# Fitting a nanobody to the side of a beta-propeller

This site poses a problem of mixed chemistry: its strands carry aromatic and aliphatic side chains, with charged residues and exposed backbone close by. A binder must cover the greasy parts while giving any polar group it buries a partner.

The target is a six-bladed beta-propeller from a Bacteroidales bacterium, possibly one domain of a larger protein: MFFLQFDVPHAVIISNDGLVYLCDRSHNRIQVFQKDGKFIFEEFIAKNTSGLGSTWDIDFSHDPGQKFIYVADGTNQCVWMLERENLKTIGKFGRIGRYAGEFIWVHSIAVDSDGNIYTGEVYTGKRAQKFLLKQDS

The starting binder is a 118-residue nanobody: QVKLEESGGGLVQAGGSLRLSCAASGSTSNILNVGWFRQAPGKEREFVADIILIINLEYYADSVKGRFTIYRDNYKNTVYLQMNSLKPEDTAVYYCNAQLFYSDDDYWGQGTQVTVSS

Structure prediction before any mutation:
Amino acid sequence: MFFLQFDVPHAVIISNDGLVYLCDRSHNRIQVFQKDGKFIFEEFIAKNTSGLGSTWDIDFSHDPGQKFIYVADGTNQCVWMLERENLKTIGKFGRIGRYAGEFIWVHSIAVDSDGNIYTGEVYTGKRAQKFLLKQDS
Amino acid sequence: QVKLEESGGGLVQAGGSLRLSCAASGSTSNILNVGWFRQAPGKEREFVADIILIINLEYYADSVKGRFTIYRDNYKNTVYLQMNSLKPEDTAVYYCNAQLFYSDDDYWGQGTQVTVSS
């Protein structure tokens, strides 16, 4: 049984260059602040998402410049890829639909120091998925 | 636009190996990811593997982890699926699929048959 809460929790992370990224899930956006709380800018992710919102969890790419942002979206059942500089959505992965091996209610995301991406799914999914960064020689 | 051409299917005995190829032509610099899907008779199409080209990140369905490997050849605009330790339940038509930057549409190949005899 999935229980909806109207007090929507936010995910918050800080980049290596000291910017604070806040997922405001119910409004389908990410807001960027300085550490002192000064608002810098915001951008919408899957802006027309209704219900539980689009920006469920967030993490950075493993490179020192943190060029990309990954956003877990439990409503649209995917991971969004963004450019960190401007929060522009460049694409998504985790194919949407009824296909075996696709996301169901992806709730959380983490990137390890090797660049692998891990996702967690809730309710019917109840699994973790690992996305491997392949190093070509 | 992008066109995808699969090859490498065939008949193989259980425990054997095949390598599928997905050759892309057209506006290939616009491809974000290439994946493989399969459909057995009487079953729904299912995800097999995907590679996100810009970050060189790959992921697999649980049923094929450790047996299948997806990888690319940048010089030939080709993505491969190496299939090892094949089982009869791997028998299916295999399709490659591409998603482009900033596009909602998928591009699909024609499919290639893989048959694994017991």

All structures and outcomes here are computed, and none is measured. Numbering is sequential along each chain, with no antibody scheme. Each step mutates the current lead, initially the starting nanobody, and is compared with it.

## Step 1: Q99->F and Y102->N

With these two CDR3 mutations, predicted affinity falls. In the lead, Q99 hydrogen-bonds to target R95, and Y102 rests against target K88, T89 and I90. Phenylalanine cannot make that bond and asparagine covers less surface, so either could be responsible. The variant has no reliable pose and is dropped.

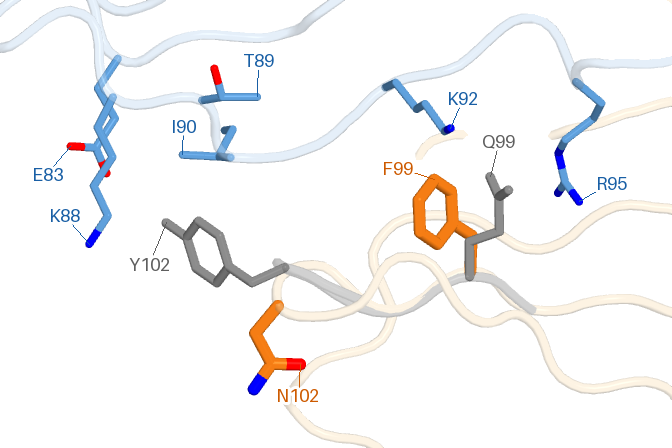
Q99->F and Y102->N overlaid on the earlier pose near target K88, I90 and R95, with old side chains gray, new ones orange and target residues blue. Only one of the repeated predictions is pictured each time, with dashes for its possible hydrogen bonds; the text follows the consensus of the predictions, so the two can differ.

## Step 2: Y102->T

Predicted binding is reduced by Y102->T alone, and the lead stands. No dependable pose emerges, but threonine is probably too short to replace the ring along target K88, T89 and I90.

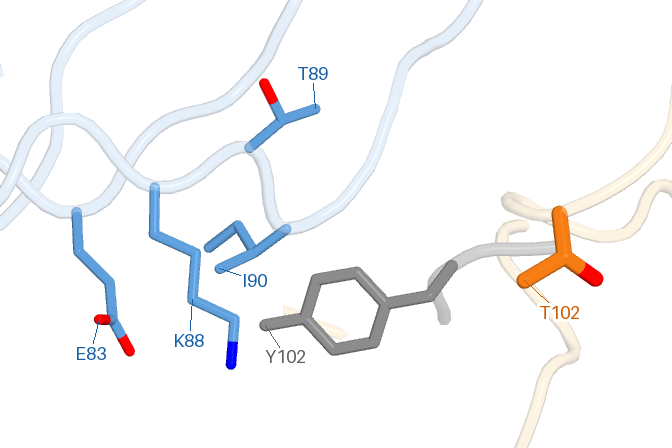
Y102->T beside target E83, K88, T89 and I90.

## Step 3: Y102->S

Y102->S makes computed binding go down and is set aside. Its placement is uncertain. Serine retains a hydroxyl, which apparently cannot substitute for tyrosine's reach and flat surface.

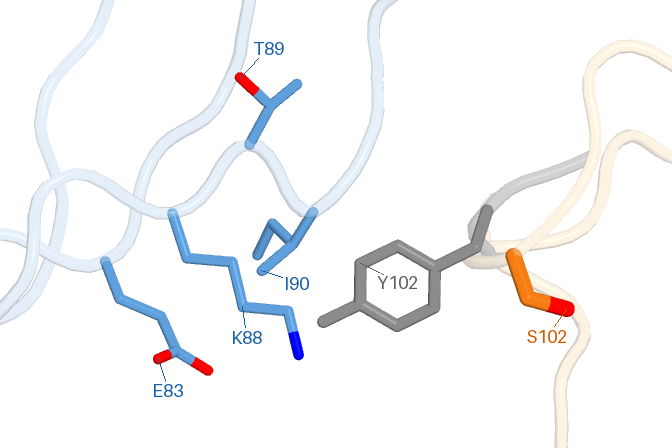
Y102->S laid onto the earlier pose near target K88, T89 and I90.

## Step 4: Y102->D

The predicted effect of Y102->D is negative, so tyrosine stays. Aspartate might pair with target K88, but it gives up the ring and brings negative charge near target E83. With no settled pose, these remain possibilities.

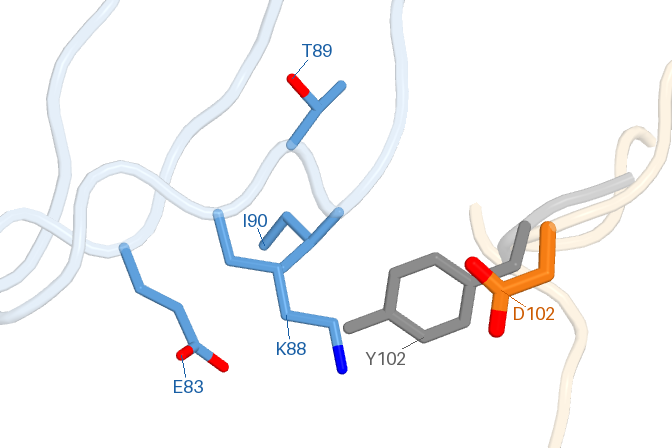
Y102->D beside target E83, K88 and I90.

## Step 5: T28->V

Predicted affinity rises with T28->V, which enters the current lead. This CDR1 mutation trades a hydroxyl for a methyl group. Neither residue touches the target consistently, so direct contacts do not explain the gain.

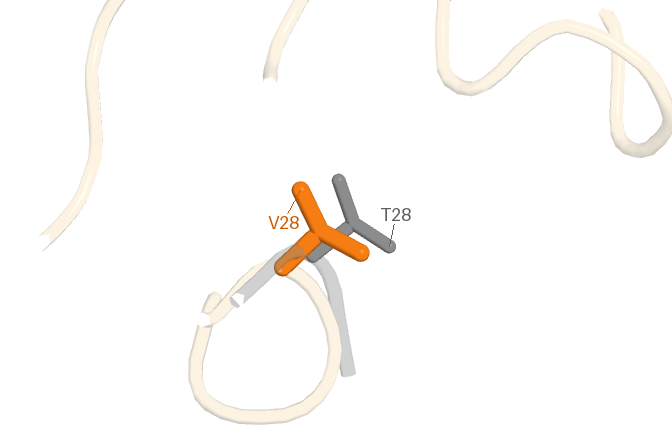
T28->V, with no target residue close enough to be drawn.

## Step 6: L57->Y

Computed binding goes down with L57->Y in CDR2, and leucine is retained. L57 nestles against target I117 and F131, both nonpolar strand residues. The variant cannot be placed with confidence; a longer ring with a polar tip may fit this patch poorly.

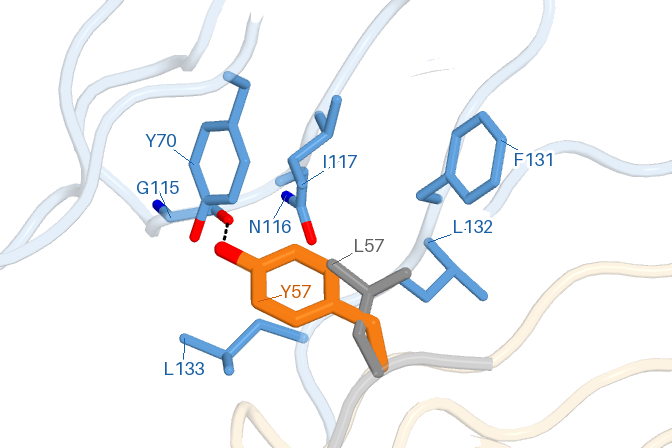
L57->Y among target Y70, I117, F131 and L133.

## Step 7: D50->S

D50->S sharply reduces predicted binding and is discarded. This CDR2 aspartate forms a salt bridge with target R95 in the starting model, but in the current lead it only grazes target F93. The variant's pose is unresolved, and so faint a contact does not explain the loss.

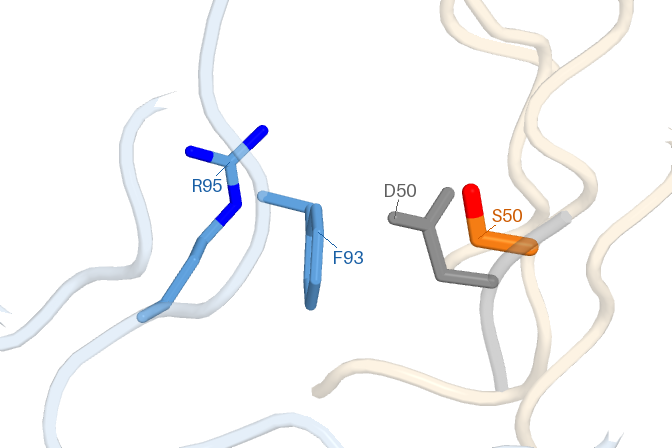
D50->S near target F93 and R95.

## Step 8: N56->R

Predicted affinity falls with N56->R in CDR2, leaving the lead as it is. N56 packs against target K134 and bonds to its backbone through both main chain and side chain. Arginine keeps the main-chain bond and gains a salt bridge to target D136, but loses the other K134 contacts. Binder N33 also loses its bond to the backbone of target K92. An exposed salt bridge seemingly does not repay these losses.

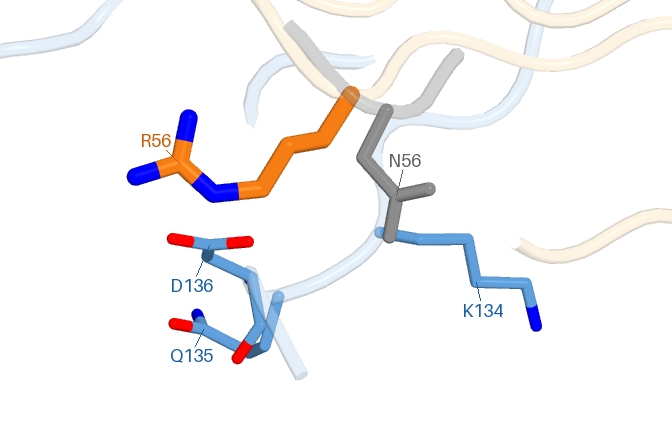
N56->R beside target K134, Q135 and D136.

## Step 9: L32->V and Y102->F

Together, L32->V and Y102->F have a strongly negative predicted effect, and neither is kept. L32, in CDR1, lies against target I90 and G91. In the current lead, Y102 also hydrogen-bonds to target E83 and pairs its backbone with target I90. Valine shortens one side chain, while phenylalanine removes the hydroxyl from the other. No trustworthy pose results, and the two effects cannot be separated.

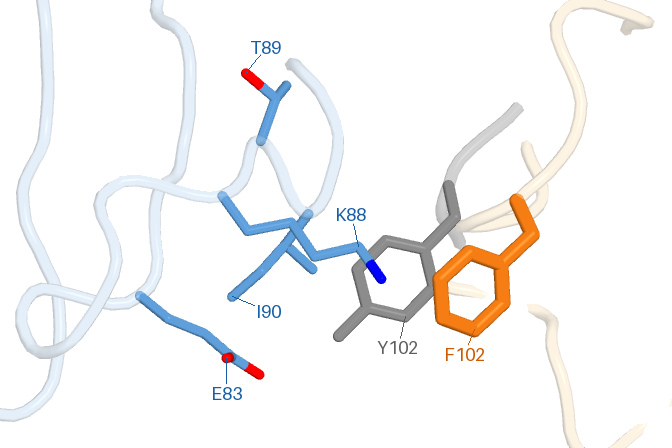
Y102->F laid onto the earlier pose near target E83, K88 and I90.

## Step 10: I54->T and I55->H

Computed binding drops steeply with I54->T and I55->H, so both CDR2 isoleucines stay. Both touch target F68, and I55 also reaches target Y70 and M81. The variant finds no clear pose. Polar groups pressed against this greasy cluster would probably shed water without compensation, though neither mutation is tested alone.

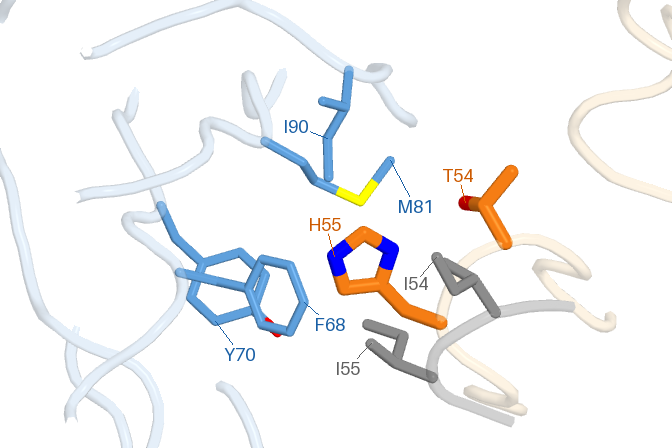
I54->T and I55->H facing target F68, Y70 and M81.

## Step 11: L57->N

Predicted binding is greatly reduced by L57->N, which is rejected. Asparagine is close to leucine in size but offers a polar amide to target I117 and F131, and its pose is uncertain. Taken with the tyrosine result, this suggests a need for a nonpolar side chain of moderate size.

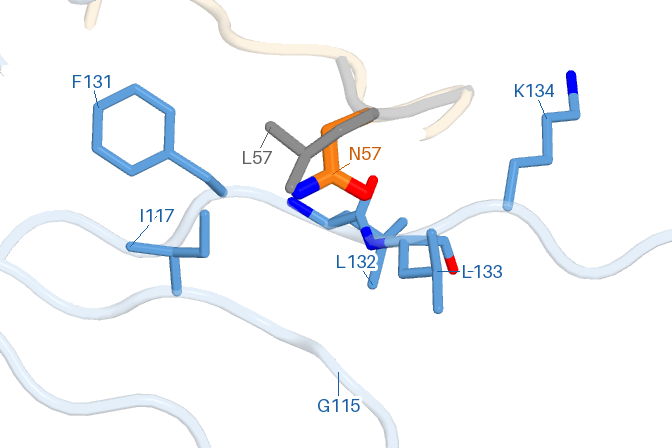
L57->N laid onto the earlier pose near target I117, F131 and L133.

## Step 12: L32->F

With L32->F, predicted affinity rises substantially, and the variant becomes the current lead. Phenylalanine keeps leucine's contacts with target I90 and G91 and adds target M81 and K92. Glycine has no side chain, which plausibly leaves room for a ring to lie against the strand. The extra packing appears to outweigh the loss of binder N33's bond to the target K92 backbone.

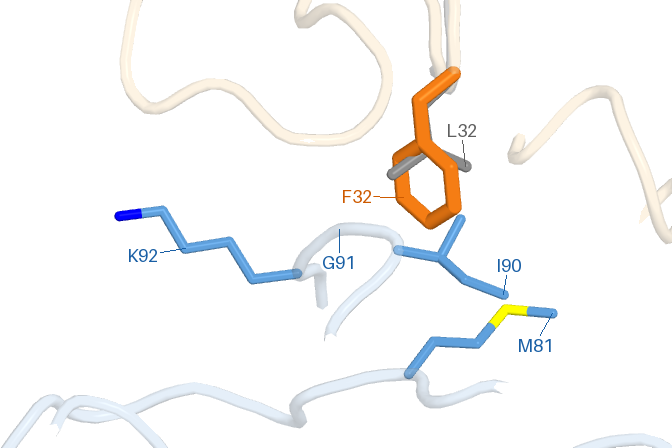
L32->F against target M81, I90, G91 and K92.

## Step 13: I52->L

I52->L in CDR2 has a negative predicted effect and is not adopted. Both isomers pack against target F93, and binder I55 and L57 even gain contact with target L133. The contacts do not account for the decline, although isoleucine's branching may suit the local backbone better.

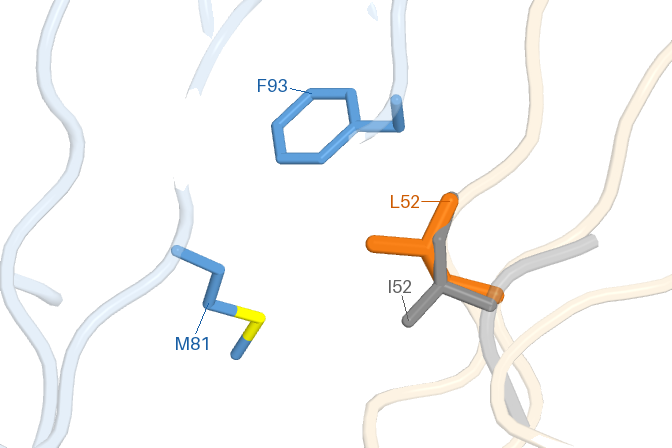
I52->L near target M81 and F93.

## Step 14: F32->N and N33->D

Predicted affinity falls a long way with F32->N and N33->D, and the lead is unaltered. The CDR1 pair removes the ring covering target M81 and I90 through K92, and adds charge where N33 only brushes target K92 and R95. Losing the ring is a plausible cause, but the pose is undetermined and aspartate may contribute.

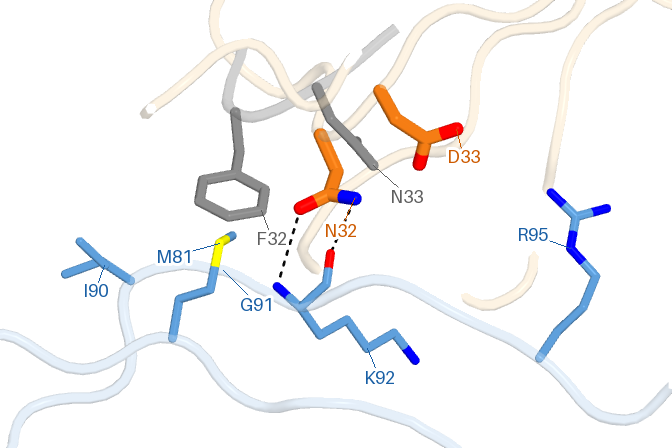
F32->N and N33->D near target M81, G91, K92 and R95.

## Step 15: D106->E

Predicted binding is essentially unchanged by D106->E in CDR3, so it is not carried forward. Aspartate makes no lasting target contact, whereas the longer glutamate forms salt bridges with target R95 and R98. Binder Q99 meanwhile stops packing against R95. That loss, and the cost of taking charges out of water, may cancel the benefit.

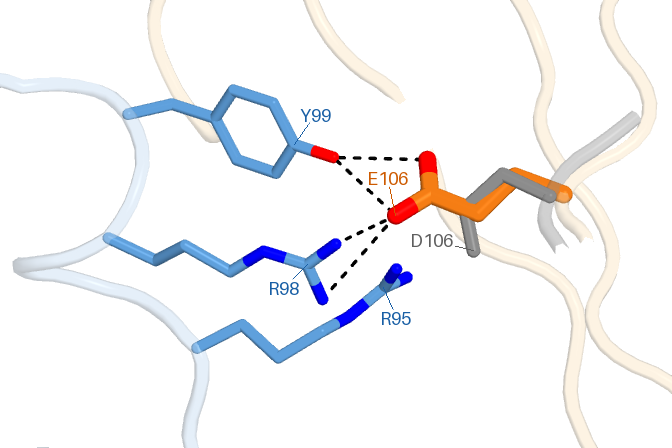
D106->E near target R95, R98 and Y99.

## Step 16: N30->S and F101->M

Computed binding goes up with N30->S and F101->M, and both join the lead. Position 30, in CDR1, makes no steady contact either way. In CDR3, methionine packs against target I90 as phenylalanine did. Binder I54 gains packing with target M81, and Y102 with target E83 and K88, while binder F37, N97 and Q99 lose contacts with target R95. Flexible methionine may let its neighbors settle closer, but neither mutation can be credited alone.

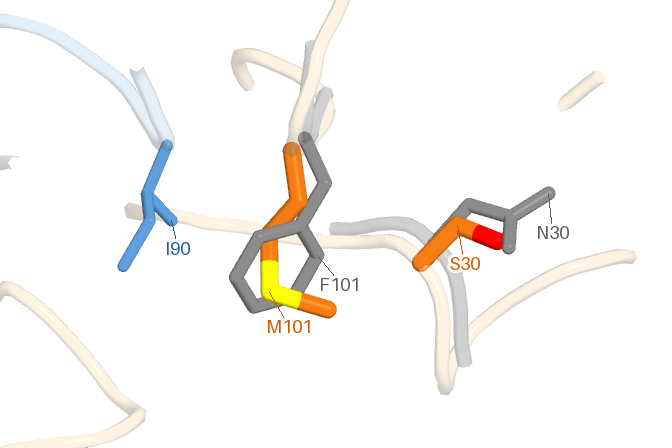
N30->S and F101->M, with target I90 drawn.

## What this target asks of a binder

The best design overall carries T28->V, N30->S, L32->F and F101->M. Its predicted binding is much improved over the start, and its interface is modelled with confidence.

Final sequence: QVKLEESGGGLVQAGGSLRLSCAASGSVSSIFNVGWFRQAPGKEREFVADIILIINLEYYADSVKGRFTIYRDNYKNTVYLQMNSLKPEDTAVYYCNAQLMYSDDDYWGQGTQVTVSS

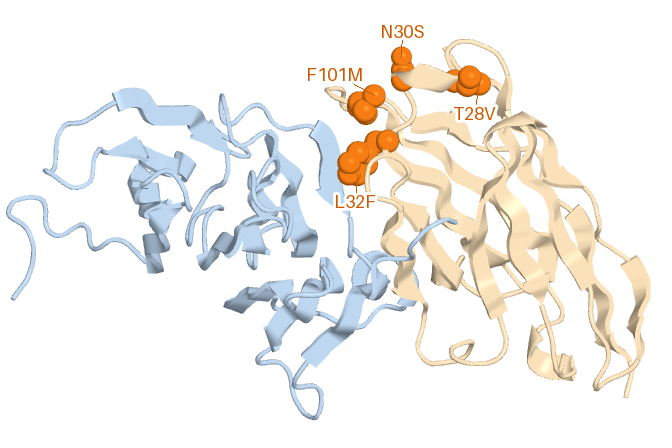
The final complex, with the target pale blue, the binder pale orange and side chains that differ from the start as orange spheres.

The predictions favor a hydrophobic center. Binder position 32 does best with phenylalanine, spanning target M81 and I90 through F93. In CDR2, they favor isoleucine at 52 against target F93, nonpolar residues at 54 and 55 against target F68 and M81, and leucine at 57 against target I117 and F131.

Hydrogen bonds frame this center. Binder N56 and E58 pair their backbones with target K134 and L132, and Y59 bonds to the backbone of target G94, though E58 and Y59 are never varied. At 102, tyrosine is preferred, packing along target K88 to I90 and bonding to target E83. The models also favor V28 and D50, for unclear reasons, and S30 with M101 as a pair.

They disfavor small polar residues at 102, polar groups on the hydrophobic patches, and serine at 50. New salt bridges to target D136, R95 or R98 bring no predicted gain, while the one large improvement comes from extending nonpolar packing.